Student: The target is a beta-xylanase from Agaricomycetes, an enzyme that breaks down plant xylan. The site is a surface of helices and loops with aromatic, aliphatic and charged side chains.

The target sequence: MRNWISMYGVKRVLLPVSSASAPSSVPSQSSSPTSTAGGSSPSSSAKLHTLAKSKGKLYFGTATDNPELTDTAYVSGLSDGTMFGQITPGNSMKWDATEPSRGTFTFTQGDAIASLAKKNGQLLRDSWDVVNEPFNDDGTWRTDVFYNTLGTSYVSIALNSARTADPNAKLYINDYNVESPGAKSTALQNLVKSLKSSGAPIDGVGLQAHFIVGEVPSQASLQQNMEAFTALGVEVAITELDIRMTLPSTTALLTQQEKDYQTVIAACAAVQGCVGVTIWDWTDKYSWVPQTFSGQGAACPWDANLVKKPAFTGIADGFGA

The starting minibinder, 63 residues long: MRFKIQSSKEGLRMMIYGKEPATEEEQKEIKKIADKIAKYLEKQGLKITREKEKNYNIITVLR

Folding the sequences together gives this model.
Amino acid sequence: MRNWISMYGVKRVLLPVSSASAPSSVPSQSSSPTSTAGGSSPSSSAKLHTLAKSKGKLYFGTATDNPELTDTAYVSGLSDGTMFGQITPGNSMKWDATEPSRGTFTFTQGDAIASLAKKNGQLLRDSWDVVNEPFNDDGTWRTDVFYNTLGTSYVSIALNSARTADPNAKLYINDYNVESPGAKSTALQNLVKSLKSSGAPIDGVGLQAHFIVGEVPSQASLQQNMEAFTALGVEVAITELDIRMTLPSTTALLTQQEKDYQTVIAACAAVQGCVGVTIWDWTDKYSWVPQTFSGQGAACPWDANLVKKPAFTGIADGFGA
Amino acid sequence: MRFKIQSSKEGLRMMIYGKEPATEEEQKEIKKIADKIAKYLEKQGLKITREKEKNYNIITVLR
């Protein structure tokens, strides 16, 4: 019954997962990349959340999950509130973890992550993505159980229900392949316009930003797209950032990954209405990528030994630029 | 207070819950929120079912 695992199938709102279609919509930006400040070593003293705050962002944060919490070195890094000011639970607050069998409920896994975030002074972002992945890559509506049950009104029904349940949560629509101009981003912009016009409670749009090394849109394209959303009266967040490569990693791929992370961060830093960035775990040790994308990995800013990669420097430079 | 939405064979399911175990205050708040959501959904002309438990409520919007 449950089928939520795919390369784009991590969902806050549980939908039947379509097969992992590899959308090939062409981002329009083929212009030369911007020159980057070429650092040879990461600054080990940089604290990414503190740096993000200095640029007017609400947070720099990370996803995490319960199996990782038995690793004391991992938890030590995760618990630095000046590095990570925000936590997103990966699976522990999803329906499947809450109801592991029909009629049997447990909240122990979600409560553990919520307690950790509270202890460390980290913002918990657990149910803000009320509507997840409403569109196909061509900009048509995904014909899932939500759509088939309620038509396009399912979005406003979900948002109104979520506002009733938690009046303090920021209510988001979250999607992938919407980070730059294109048919899917246009469809999402039109949905936001419609929701605002009808008075439905929409506060923000989540841009998942699951990218491939060397295939990240230009900074100008990312900014233009974010500004198209903020002009509609919503905030934006980068919600699930990782930038994967075909393994094995090479110096050239790691150097490109540094530039790519810098591009994404600099775009968010430059747009006032981009409120924060969440990476989809911080270390390659626990990344979802190798299990989901055969032969791919090395997507995170720290390696599997919890050592900062060139990508870490890219993030720091993106906030410092 | 937490809120989740899931698709299922029965339709769209919504869960309203707090910590486990829910305190008496949380149990009352879960019921109050679930009642408000159910009223809203019925006002939209939707058919619903409810599972009412001390620690959570589930509302299902039927296909």

How are its mutants judged?

Tutor: Each is compared with the parent sequence, the best design so far. The complexes are computed models and the binding outcomes are predictions drawn from them, not measurements.

Student: What happens with glutamate 10 to serine plus methionine 15 to lysine in the binder?

Tutor: Predicted binding is greatly reduced. In the parent, Glu10 forms a salt bridge with target Arg102, and Met15 rests against target Trp95, Thr98 and Phe105. The mutant cannot be placed reliably. A charge in that aromatic patch is plausibly costly, but the lost bridge may matter too.

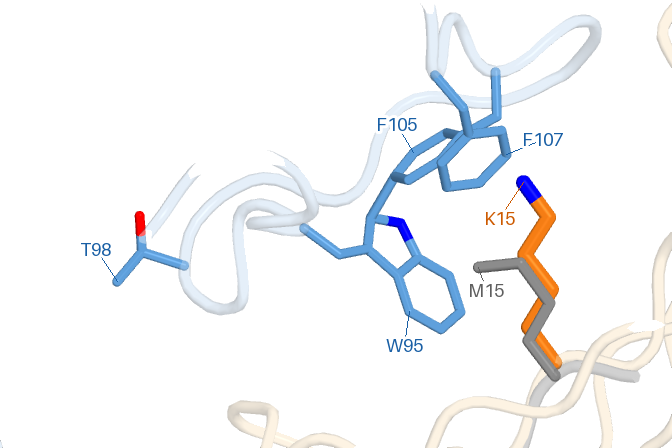
Methionine 15 to lysine, with the old side chain gray, the new one orange, and target Trp95, Thr98 and Phe105 blue. These views use one predicted model apiece and draw its polar contacts as dashes; the description keeps to bonds found in a majority of the models.

Student: And glutamate 20 to leucine?

Tutor: Predicted binding is essentially unchanged, so the parent stays. Either side chain on this loop touches target Phe107. Leucine gives up a hydrogen bond to that residue's backbone, while binder Gln6 gains one to target Asp96, perhaps an even trade.

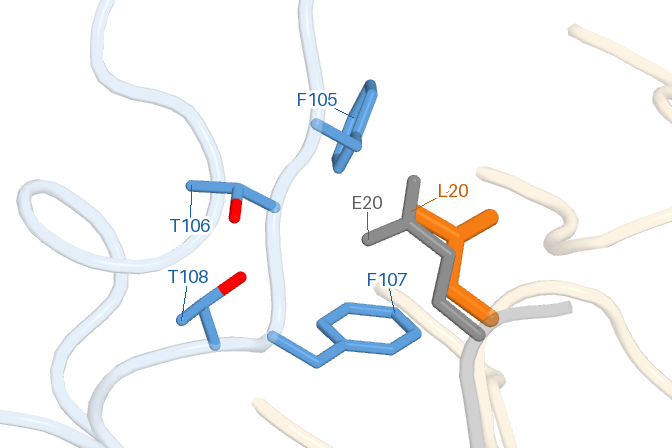
Glutamate 20 to leucine, beside target Thr106 and Phe107.

Student: What about glutamate 10 to methionine with leucine 46 to methionine?

Tutor: That sharply reduces predicted binding. These loop residues originally meet target Arg102 and Leu150, respectively, and the mutant has no trustworthy docked arrangement. Both mutants lacking Glu10 fare badly, which suggests its charge helps here, though neither isolates it.

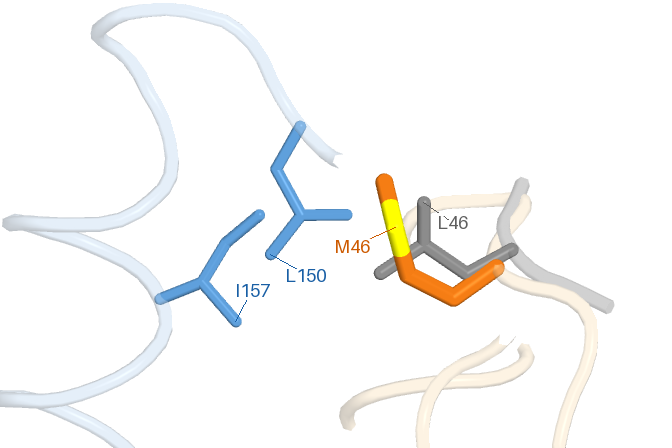
Leucine 46 to methionine, near target Leu150 and Ile157.

Student: How does glutamine 6 to lysine fare?

Tutor: Predicted binding is improved, and this becomes the parent sequence. On the first strand, Gln6 lies against target Trp95 and hydrogen-bonds to it. Lysine loses that bond but still covers the ring, and it reaches target Asp96 for a salt bridge. A long hydrocarbon stem with a positive tip seems to suit an aromatic residue beside an acid.

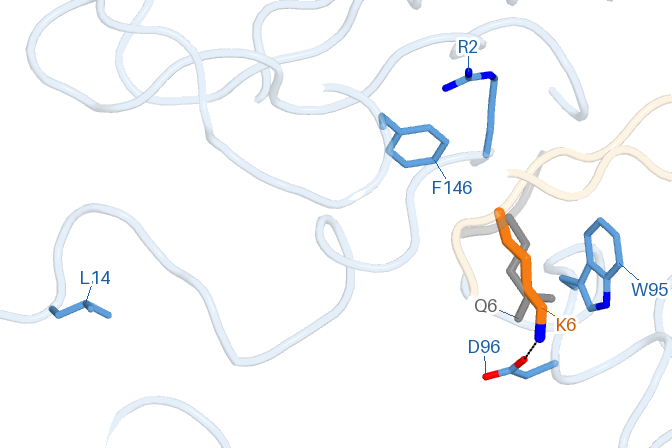
Glutamine 6 to lysine, with target Trp95 and Asp96.

Student: Suppose we change arginine 13 to tryptophan and isoleucine 58 to tryptophan?

Tutor: The pair reduces predicted binding. Arg13, on the second strand, contacts target Trp95 and pairs with Glu99, which tryptophan only grazes. On the fourth strand, position 58 leaves target Trp95 and Phe105 for Arg102. Binder Lys6 also loses its bridge, and Lys4 its hold on target Met93, so the bulky rings may unsettle the sheet's fit.

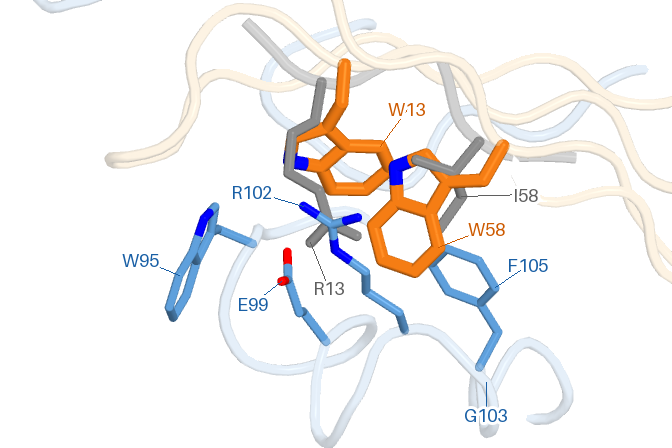
Arginine 13 to tryptophan and isoleucine 58 to tryptophan, among target Trp95, Glu99, Arg102 and Phe105.

Student: And serine 7 to proline?

Tutor: Predicted binding is about the same. Serine touches target Val145, and proline's nonpolar ring also reaches Phe146. The added contact brings no clear benefit, and the parent keeps serine.

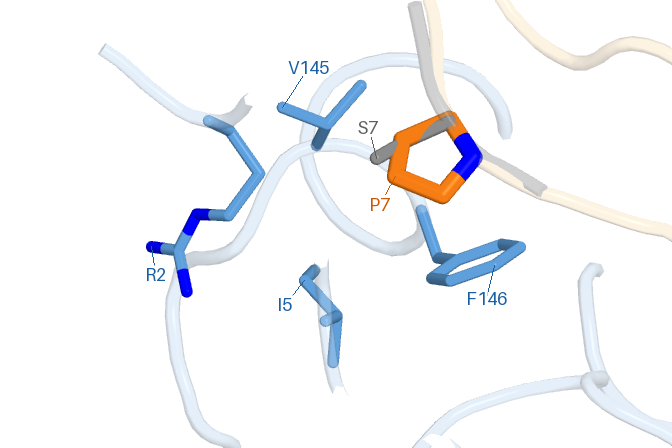
Serine 7 to proline, beside target Val145 and Phe146.

Student: What does isoleucine 5 to glutamate do?

Tutor: It greatly reduces predicted binding. Ile5, on the first strand, sits against target Phe146, whereas glutamate meets target Ala158 instead. The likely cost is stripping water from a charged group in nonpolar surroundings.

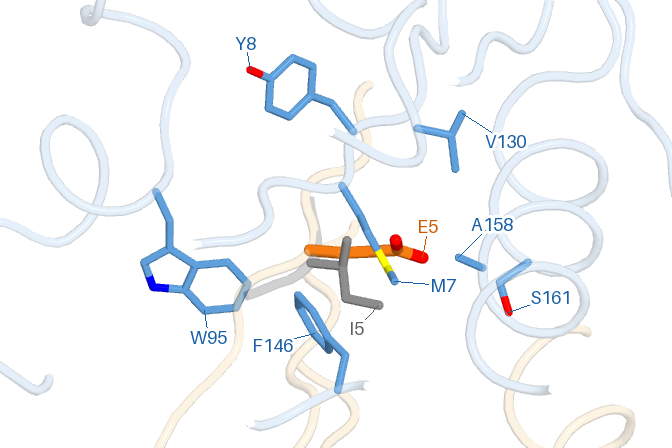
Isoleucine 5 to glutamate, near target Phe146 and Ala158.

Student: How about isoleucine 5 to phenylalanine with tyrosine 17 to glutamine?

Tutor: Predicted binding is reduced. Phe5 retains target Phe146 and adds Val130 and Ala158, while Gln17 still touches target Phe107, as tyrosine does. The contacts alone don't explain the loss. Crowding at position 5 or a missing aromatic partner for Phe107 could be responsible.

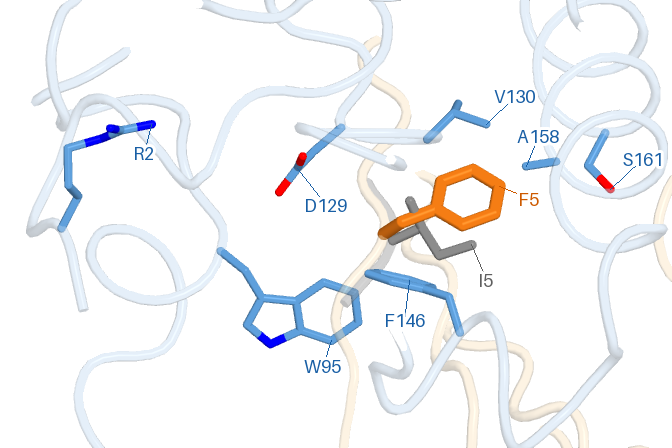
Isoleucine 5 to phenylalanine, among target Val130, Phe146 and Ala158.

Student: And methionine 14 to serine with isoleucine 37 to valine?

Tutor: Together they reduce predicted binding. Met14 on the second strand and Ile37 on the helix both contact target Ser161, and neither replacement does. Ser14 merely brushes target Trp95, while Val37 keeps target Thr164 and adds Ala165. The smaller side chains probably fill the space against that target helix less well.

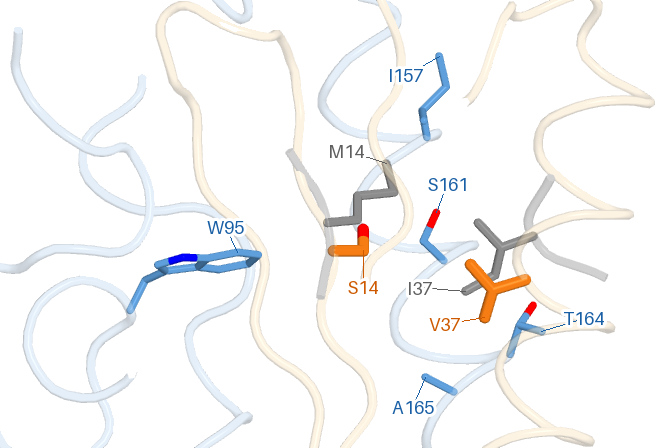
Methionine 14 to serine and isoleucine 37 to valine, with target Ser161, Thr164 and Ala165.

Student: What comes of arginine 2 to tyrosine plus tyrosine 40 to tryptophan?

Tutor: Reduced predicted binding. Arg2's salt bridge to target Asp111 gives way to glancing contacts. On the binder helix, Trp40 preserves tyrosine's packing against target Ile157 and Asn160 but lacks its hydrogen bond to Asn160. Either polar loss could contribute.

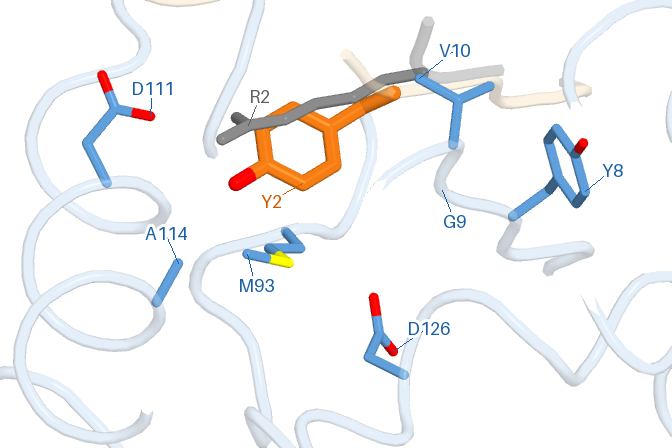
Arginine 2 to tyrosine, near target Met93, Asp111 and Ala114.

Student: What about isoleucine 37 to alanine alone?

Tutor: Predicted binding is severely reduced. Isoleucine leans on target Ser161 and Thr164, and with alanine no dependable complex emerges. This single change suggests that bulk here supports the interface, the binder's own fold, or both.

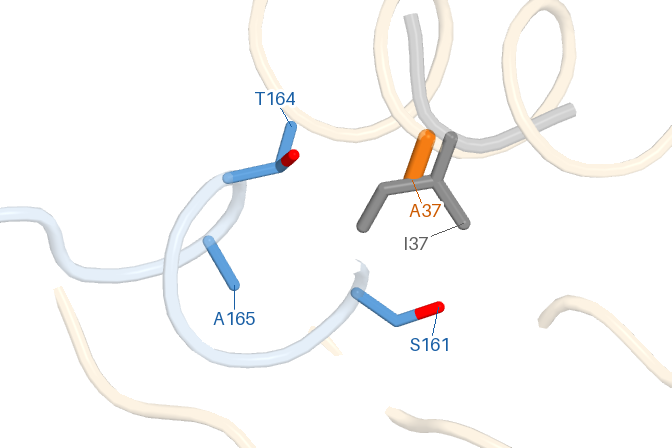
Isoleucine 37 to alanine, facing target Ser161, Thr164 and Ala165.

Student: And arginine 2 to glutamate with glutamate 51 to leucine?

Tutor: Here predicted binding is reduced. Arg2 loses its bridge to target Asp111, and third-strand Glu51 loses its bridge to target Arg102. Glu2 finds no lasting partner, Leu51 only skims target Gly103 and Phe105, and the binder shifts. Those charge pairs may help set its position.

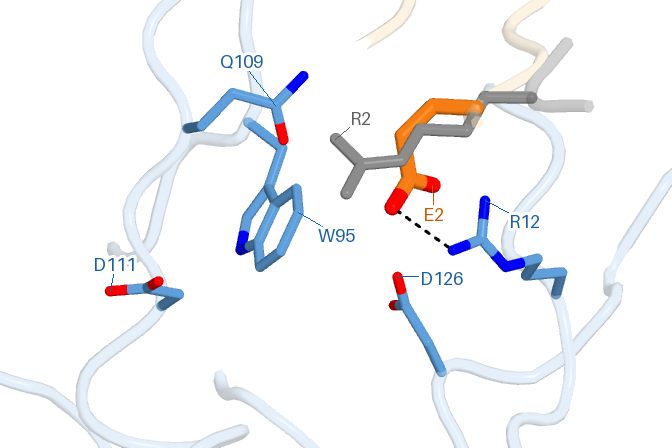
Arginine 2 to glutamate, with target Asp111 and Asp126.

Student: How do isoleucine 58 to proline and arginine 63 to alanine fare?

Tutor: They reduce predicted binding. Ile58 nestles against target Trp95 and Phe105, while proline scarcely reaches Phe105 and tends to disrupt strands. Position 63 has only faint contact with target Thr149 either way, so proline is the likelier cause, though it isn't tested alone.

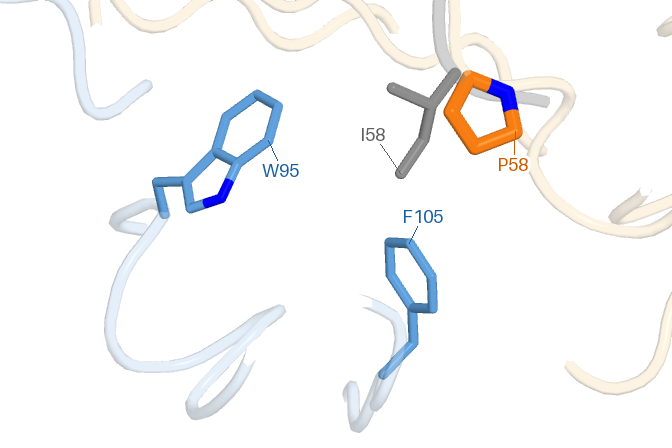
Isoleucine 58 to proline, beside target Trp95 and Phe105.

Student: What happens with lysine 36 to phenylalanine?

Tutor: Predicted binding is greatly reduced. Both side chains at this helix position touch target Thr164, and binder Ile5 gains a contact with target Met7. The contacts don't account for so large a drop.

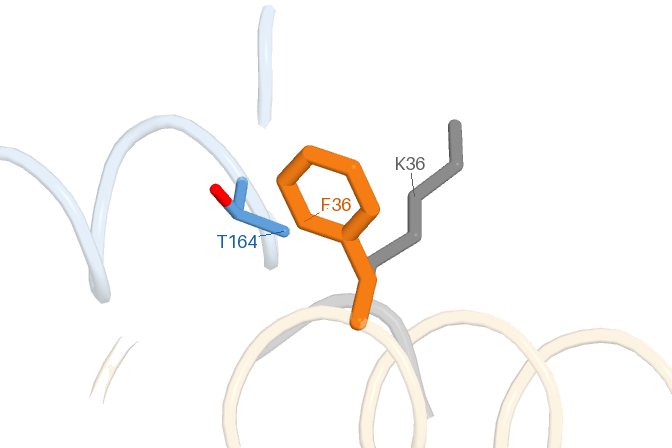
Lysine 36 to phenylalanine, next to target Thr164.

Student: And isoleucine 5 to tyrosine with arginine 13 to tyrosine?

Tutor: This mutant's predicted binding is much reduced. Tyr5 keeps target Phe146, adds Val130 and Ala158, and hydrogen-bonds to the Val130 backbone. Tyr13 stays against target Trp95 but cannot form a salt bridge with Glu99. The lost charge or an oversized ring at position 5 may outweigh the added contacts.

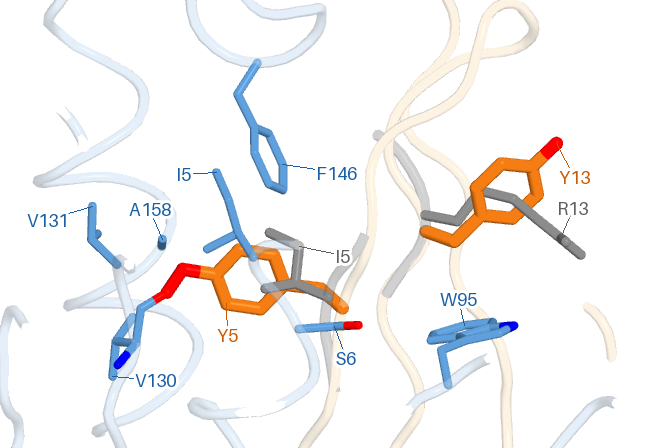
Isoleucine 5 to tyrosine and arginine 13 to tyrosine, among target Trp95, Val130 and Phe146.

Student: What about lysine 4 to glutamate with serine 7 to proline?

Tutor: Predicted binding is improved, and both changes enter the parent sequence. On the first strand, Lys4 contacts target Met93 and Trp95 and bridges to Asp126. Glu4 instead hydrogen-bonds to target Thr98 as the binder shifts. Pro7 keeps target Val145 and adds Trp95 and Phe146. Binder Lys6 swaps target Asp96 for Glu99, while binder Arg13 and Met15 let go of Trp95. Proline alone makes little difference, so glutamate appears to drive the gain, alone or in concert with it.

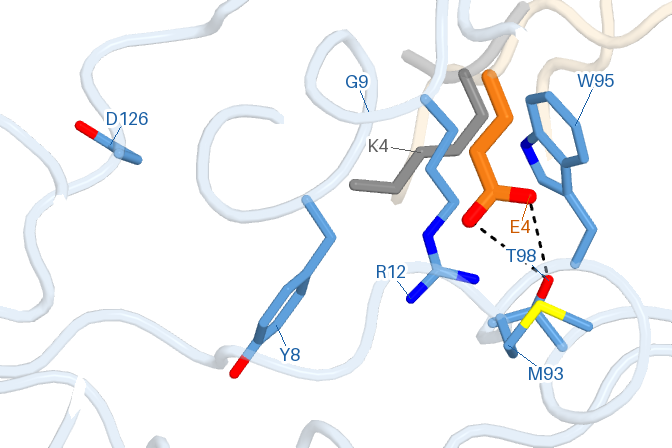
Lysine 4 to glutamate, with target Met93, Trp95, Thr98 and Asp126.

Student: And valine 61 to leucine?

Tutor: Predicted binding is reduced. Val61, on the fourth strand, hardly reaches target Leu150. Leucine makes fuller contact, but binder Arg63 comes away from target Thr149, so the longer side chain may displace its neighbors.

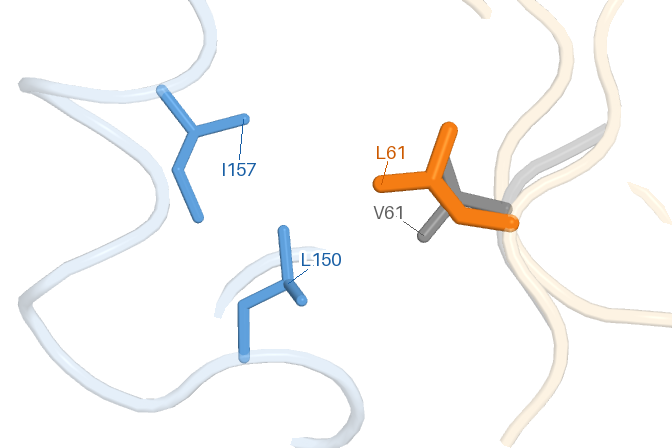
Valine 61 to leucine, near target Leu150 and Ile157.

Student: Which design is best overall?

Tutor: The one carrying lysine 4 to glutamate, glutamine 6 to lysine and serine 7 to proline. Its predicted binding is greatly improved over the start, and its interface is modeled with confidence.

Its sequence: MRFEIKPSKEGLRMMIYGKEPATEEEQKEIKKIADKIAKYLEKQGLKITREKEKNYNIITVLR

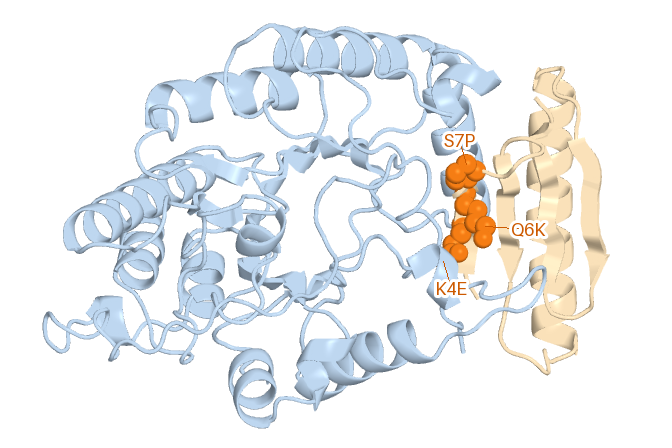
The final complex, with the target pale blue, the binder pale orange, and side chains that differ from the start as orange spheres.

Student: So what does this target want from a binder?

Tutor: The predictions favor nonpolar packing along the first two strands: Phe3, Ile5 and Met14 against the target helix spanning Ala158 to Ala165, and Pro7 and Leu12 against target Phe146. Binder Met15, Tyr17, Tyr56 and Ile58 cover target Phe105. From the binder helix, a full-sized Ile37 meets target Thr164, and Tyr40 hydrogen-bonds to target Asn160.

They also favor matched polar partners: Arg2 and Lys19 for target Asp111, Lys6 and Arg13 for target Glu99, and Glu4, alongside Pro7, for target Thr98.

They disfavor an acid at binder position 5, alanine at 37, phenylalanine at 36 and leucine at 61. Less certainly, since the changes come in pairs, they disfavor large rings at 5 or 13, lysine at 15, proline or tryptophan at 58, and losing Arg2 or Glu10. Added contact alone is a poor guide to predicted binding here.